# Antibody Fv design against a Gardnerella helix-turn-helix domain-containing protein

Target sequence: MVTITAETVANNVKYALEESGLTLSETAEKTGIPRTTLTRRLKSANTSPFDVSELLRLSKVTKYSIEDFFKHKQAAIAGKEKSQP

Starting Fv, numbered sequentially along each chain: VH: EVQLLESGGGLVQPGGSLRLSCAASGFSISFIAMNWVRQAPGKGLEWVSSIRGLNHSTYYADSLKGRFTISRDNSKNTLYLQMNSLRAEDTAVYYCARSAFLSFGIWGQGTLVTVSS VL: QSVLTQPPSASGTPGQRVTISCTGTSSDLGDSDAVSWYQQLPGTAPKLLIYGNSSRPSGVPNRFSGSKSGTSASLAISGLRSEDFADYYCGTGPNSGRNSVFGGGTRLEIK

Predicted structure:
């Protein structure tokens, strides 16, 4: 059984921001979420998870639905994926 | 190594259909937006289609008029382009490209589609 | 139709600096749009040269630089070399990576 965790949500937000070409500073400006708060949400999601209001604002700037942030990686594909940009 | 390899190009008659494949290796396409870009002989680059990384949302250039369908199979780590009702103006090299930072960061070598009677 | 405008050709001599412009409307190349540049050597696939207006991927020499001001972007190539003979394209995915557009391309000749 695969459970959706706060870390899963934070990683999906990270992917959506990268796909949208948004820096943390640009994200803070467009969402009104302080940059330091964004950093904590993305780095320390288990102790500082995104709340619903923040996810709704992130969905607007990335043009994903809020439900998209709760998706999990399909396990059958991840053989040789590199983790560094 | 991160690589993209297109296949499925060839000669087809007007009105015909063709499916292109793009096999990805070295990364998972399940969280990366993927794209098709084409280039007619002697012409510039033209964006064709994109599929978003977190879902199956798809986008197409207006000029295609619903004739093309982008899809992916995450279990095979492969991107597809189904091309129907092909016309002479669809003759081009078709490139598969991985998105990064609102850019096409990694490109395949391309596969040639020729539409001719 | 959203088309970014580039000069069809440019030229320079070895060692010189050349710039290639890319212009659009505010809807195509506004304040929130990031410009990328691609180099296409003869007979090859395009290669990302500049992203995010001015950032270079690993392996791209610093003699390639990008900038954006208003609805205009520029690629500068300093210290021109014969290997810089290529077509250069600007591009953007305005408002998201979903809907990308390209300029018409610029053929750079080294004379």

All structures and binding effects described here were computed, and none was measured.

## Heavy-chain loops facing target E18, E19 and Y64

Trial 1 introduced heavy S28A and heavy R52D into the starting design, and predicted binding was much weaker. Heavy S28 had only grazed the target, whereas heavy R52 had formed a salt bridge with target E19, hydrogen-bonded to the backbone of T62 and K63, and packed against Y64. The variant could not be placed reliably. Losing the arginine was the likelier cause, although the mutations were not separated.

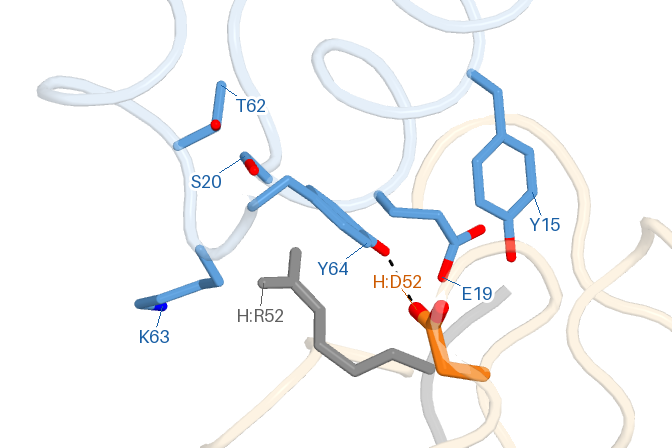
Heavy R52D near target E19, T62, K63 and Y64, with the old side chain gray, the new one orange and target residues blue. These views use one predicted model apiece and draw its polar contacts as dashes; the text follows the consensus of the predictions, so the two can differ.

In trial 2, heavy F101H was predicted to be beneficial and was kept. The phenylalanine in CDR-H3 had rested against target E18, which the histidine only brushed in a shifted pose. These contacts did not explain the gain.

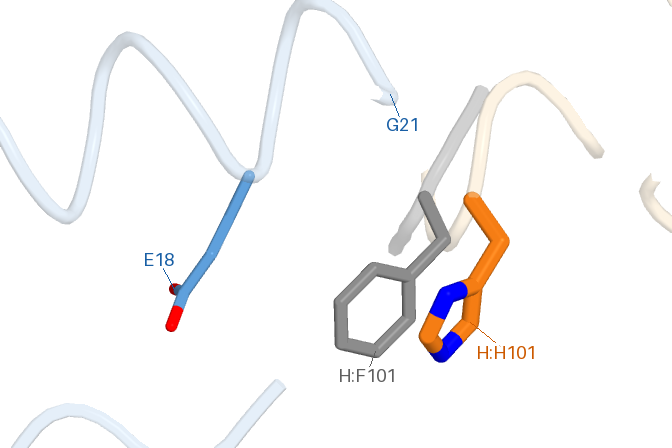
Heavy F101H near target E18 and G21.

Trial 3 combined heavy L54R and heavy L102F, and was predicted to be strongly deleterious. In the best design so far, heavy L54 of CDR-H2 lay against target N12, Y15, Y64, D68 and F69, and its backbone hydrogen-bonded to Y64. Heavy L102 packed against target S20. No dependable pose emerged, and this trial alone could not apportion the loss.

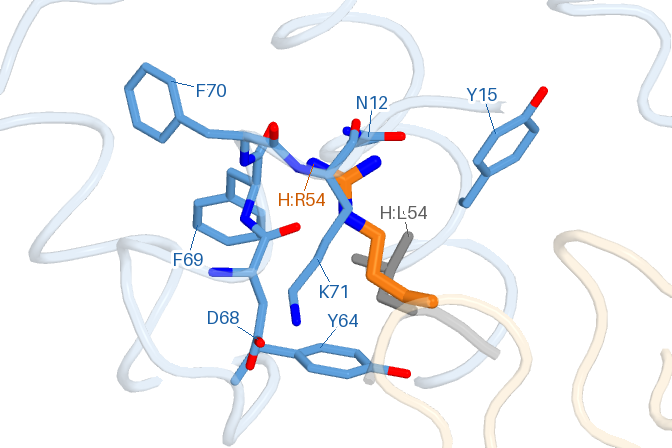
Heavy L54R, overlaid on the earlier pose, near target N12, Y15, Y64, D68 and F69.

With heavy R52Y, in trial 4, predicted binding was far weaker and the pose became uncertain. Tyrosine lacks the positive charge needed for the salt bridge with target E19, and could hardly reproduce the arginine's hydrogen bonds to T62, K63 and Y64. Like the aspartate result, this suggested a need for a long, cationic hydrogen-bond donor.

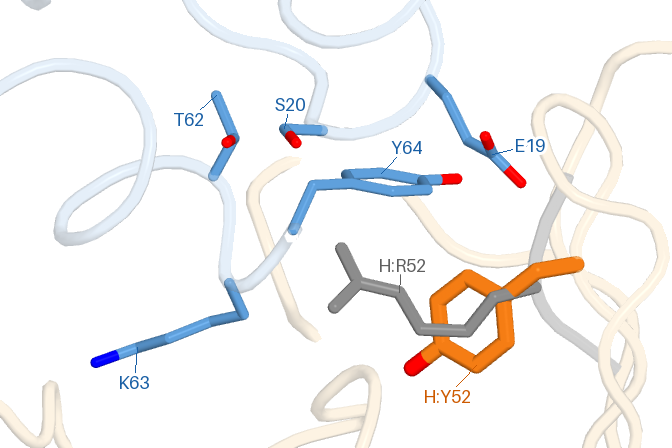
Heavy R52Y near target E19, T62, K63 and Y64.

Trial 5 tested heavy L54R alone, which was predicted to be highly deleterious. No reliable complex was obtained, so this mutation was enough to account for trial 3. The partly aromatic patch around target Y64 and F69 apparently suited a compact hydrophobic side chain better than a long charged one, despite the nearby D68.

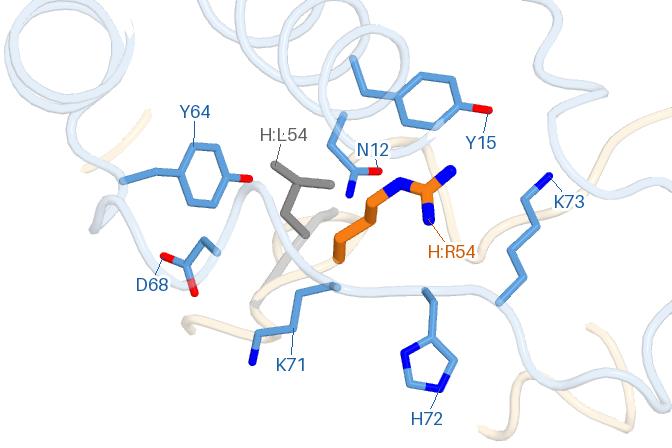
Heavy L54R, overlaid on the earlier pose, near target N12, Y15, Y64 and D68.

Heavy A33V and light P94N, paired in trial 6, gave much weaker predicted binding. Heavy A33 in CDR-H1 had packed against target E19, while light P94 in CDR-L3 had made no lasting contact. Valine may have crowded the glutamate, but with two mutations and no trustworthy pose, the cause remained open.

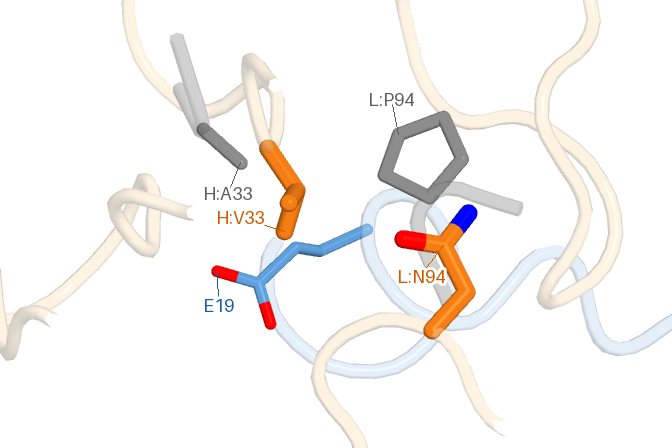
Heavy A33V and light P94N, with target E19.

## The CDR-H2 and CDR-H3 backbones

Trial 7 made heavy G53F and heavy R98Y, a pair predicted to be strongly deleterious. The glycine's backbone had hydrogen-bonded to target E19 and Y64. In a different pose, phenylalanine packed against Y15 and E19 but retained only the bond to E19. Heavy R98 had hydrogen-bonded to the backbone of target Q84, whereas tyrosine found no steady partner. Either loss could have contributed.

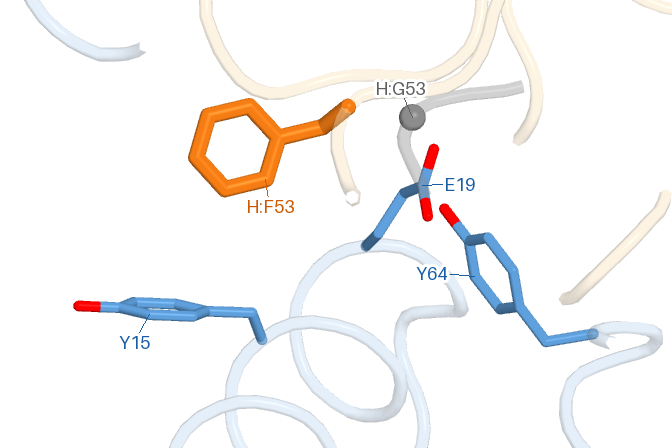
Heavy G53F near target Y15, E19 and Y64.

For heavy S28T with heavy L102G, in trial 8, predicted binding was stronger, and both mutations were carried forward. Neither residue at heavy position 28 contacted the target consistently. At heavy position 102, leucine's packing against target S20 gave way to a hydrogen bond between the glycine and target E18 backbones as the pose shifted. Removing the side chain may have let the loop approach the helix, although neither mutation was tested alone.

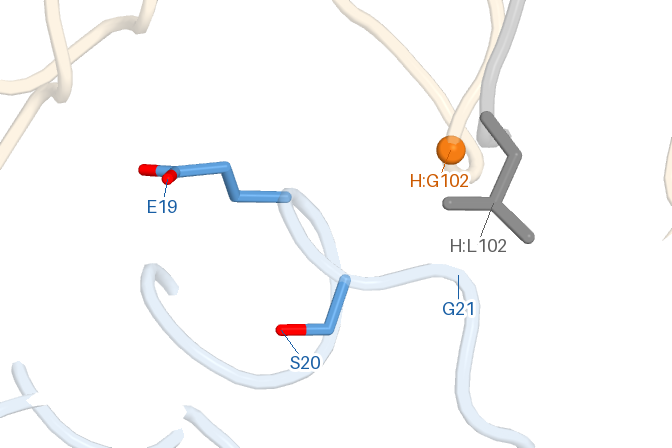
Heavy L102G near target E19, S20 and G21.

Heavy G53A, in trial 9, was predicted to be highly deleterious. The pose shifted, and the backbone kept its hydrogen bond to target E19 but lost the one to Y64, as it had with phenylalanine. Even a methyl group seemed too much here, perhaps because only glycine allowed the close fit or backbone geometry needed for both bonds.

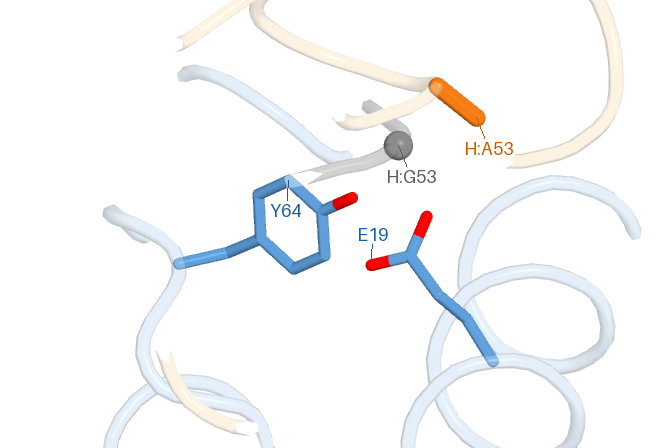
Heavy G53A near target E19 and Y64.

## The target surface around Y15, Y64 and D68

Trial 10 paired heavy L54G with light S96P, and predicted binding was far weaker. Glycine removed the side chain that had packed against target N12, Y64, D68 and F69. Proline removed the hydroxyl and backbone NH of light S96, which had hydrogen-bonded to the target T62 backbone and rested against K63. The complex could not be modelled with confidence, and either mutation might have been responsible.

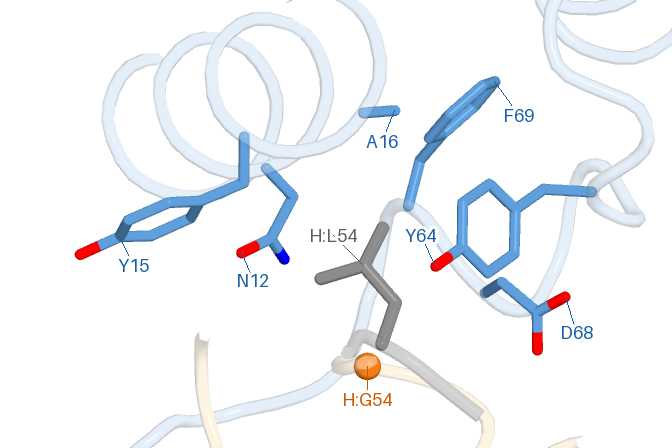
Heavy L54G, overlaid on the earlier pose, near target N12, Y64, D68 and F69.

Trial 11 applied heavy L54R to the best design so far, and it was again predicted to be strongly deleterious. No reliable pose was found, so the mutations from trial 8 had evidently not made the leucine's packing around target Y64 and F69 dispensable.

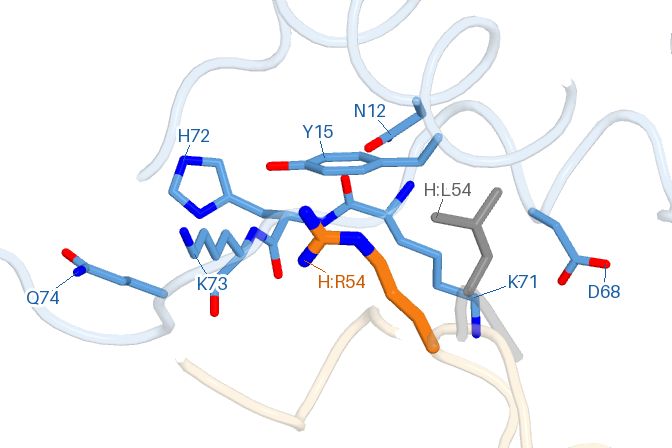
Heavy L54R, overlaid on the earlier pose, near target N12, Y15, D68 and K71.

Heavy F31W and heavy L54K, in trial 12, gave much weaker predicted binding. Heavy F31 of CDR-H1 had lain against target Y15 and the loop residues K71, H72 and K73. The variant's position was uncertain. Lysine, like arginine, put a charge where leucine had packed and might explain the loss, so tryptophan could not be judged separately.

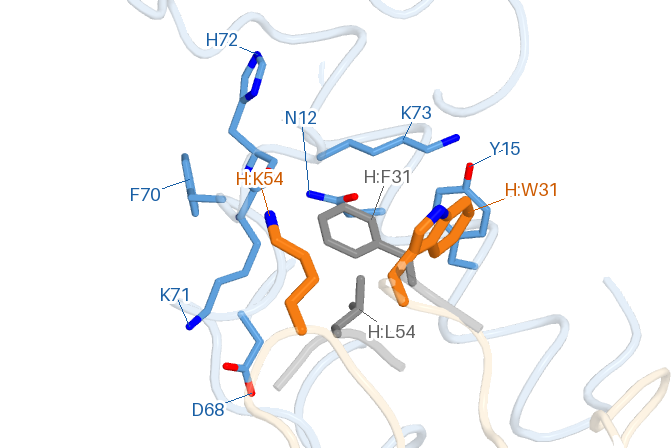
Heavy L54K and heavy F31W, overlaid on the earlier pose, near target N12, Y15, D68, K71, H72 and K73.

In trial 13, heavy N55S was predicted to be deleterious. The asparagine in CDR-H2 had packed against target Y64 and D68 and hydrogen-bonded to D68. Serine kept only the Y64 contact, probably because it was too short to reach the carboxylate.

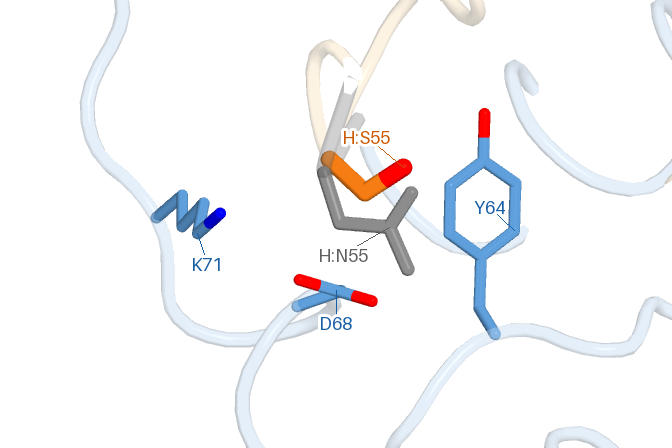
Heavy N55S near target Y64, D68 and K71.

Trial 14 combined heavy F31G with heavy N55T, and predicted binding was far weaker. Glycine exchanged the ring's broad packing for a backbone hydrogen bond to target Y15. Threonine still touched target Y64 and D68 but, like serine, made no hydrogen bond to D68. The pose shifted, and heavy G102 lost its bond to target E18, so several losses may have added up.

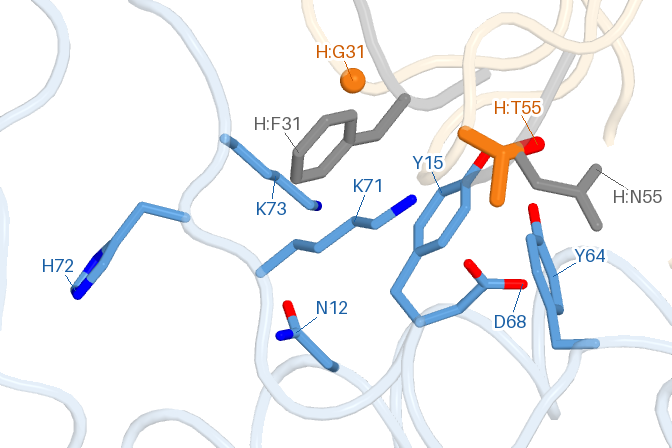
Heavy N55T and heavy F31G near target Y15, Y64, D68, K71, H72 and K73.

Heavy F31M with light P94S, in trial 15, was predicted to be deleterious. In a shifted pose, methionine reached target Y15 and K73 but not K71 or H72. Serine lost the proline's faint contact with target E19, while light N95 began to pack there. A flat ring may have covered the target loop better than methionine, although the light-chain mutation could also have mattered.

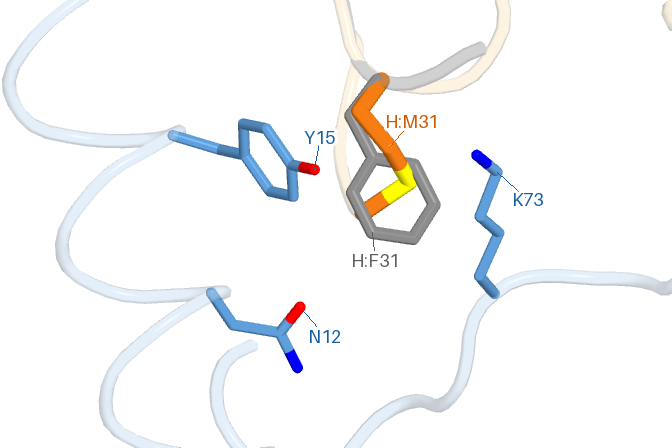
Heavy F31M, with the old binder overlaid on the new pose, near target N12, Y15 and K73.

## Heavy-chain contacts with the target N12–E19 helix

Trial 16 introduced heavy F27Q and heavy S99T; predicted binding was stronger, and both were retained. Heavy position 27 had no steady target contact before or after. In CDR-H3, threonine packed against target E19, which serine had not done, while light S96 lost its packing against target K63. The added methyl group plausibly improved the fit around E19, but its effect was not isolated.

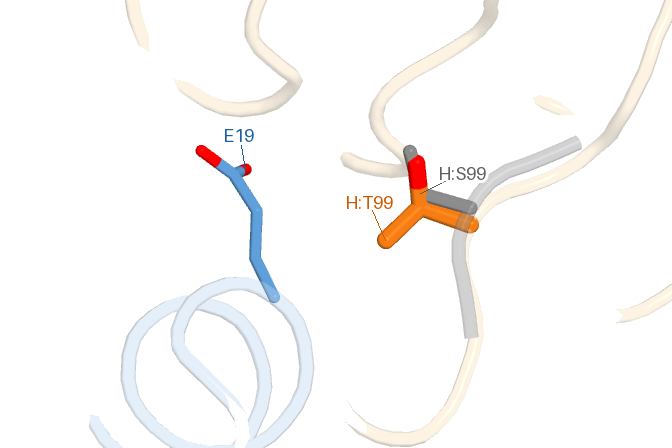
Heavy S99T near target E19.

Heavy L54Y, in trial 17, was predicted to be highly deleterious. The Fv adopted a different pose, in which tyrosine kept none of the leucine's contacts with target N12, Y64, D68 and F69. The site apparently could not accommodate a large ring with a polar tip.

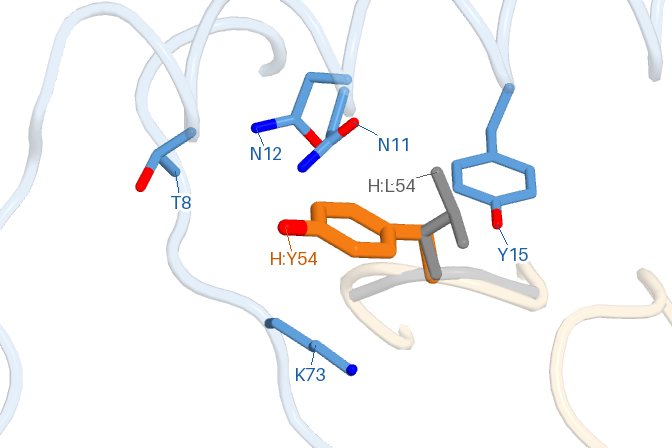
Heavy L54Y, with the old binder overlaid on the new pose, near target N11, N12, Y15 and K73.

## What the target wants from a binder

The best design overall came from trial 16 and carried heavy F27Q, S28T, S99T, F101H and L102G. Its predicted binding was much stronger than that of the starting design, and its interface was modelled with confidence.

Its sequence: VH: EVQLLESGGGLVQPGGSLRLSCAASGQTISFIAMNWVRQAPGKGLEWVSSIRGLNHSTYYADSLKGRFTISRDNSKNTLYLQMNSLRAEDTAVYYCARTAHGSFGIWGQGTLVTVSS VL: QSVLTQPPSASGTPGQRVTISCTGTSSDLGDSDAVSWYQQLPGTAPKLLIYGNSSRPSGVPNRFSGSKSGTSASLAISGLRSEDFADYYCGTGPNSGRNSVFGGGTRLEIK

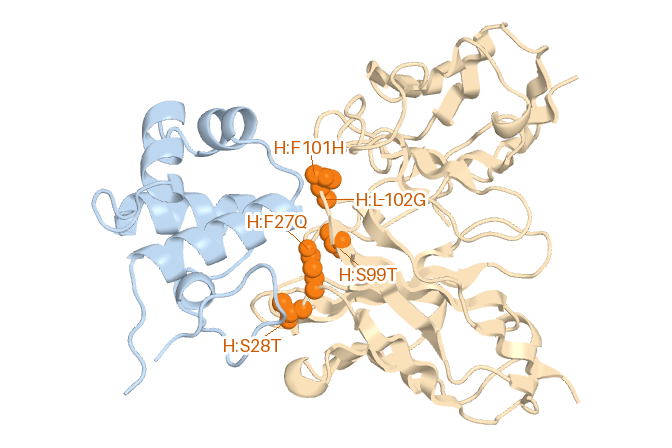
The final complex, with the target pale blue, the binder pale orange and side chains that differ from the start as orange spheres.

The predictions favored keeping CDR-H2 intact. That meant arginine at heavy 52 to pair with target E19 and bond to T62, K63 and Y64, and glycine at heavy 53 for backbone bonds to E19 and Y64. It also meant leucine at heavy 54 for the patch around target Y64 and F69, and asparagine at heavy 55 to reach target D68.

On weaker evidence from paired mutations, they favored phenylalanine at heavy 31 against target Y15 and K71–K73, alanine at heavy 33 beside target E19, and serine at light 96 near target T62. The predicted gains all involved small or polar residues in CDR-H3. In the final model, heavy T99 packed against target E19, while heavy H101 and G102 hydrogen-bonded to target E18.

The predictions disfavored losing the positive charge at heavy 52, adding a side chain at heavy 53, placing charged or bulky residues at heavy 54, and shortening heavy 55.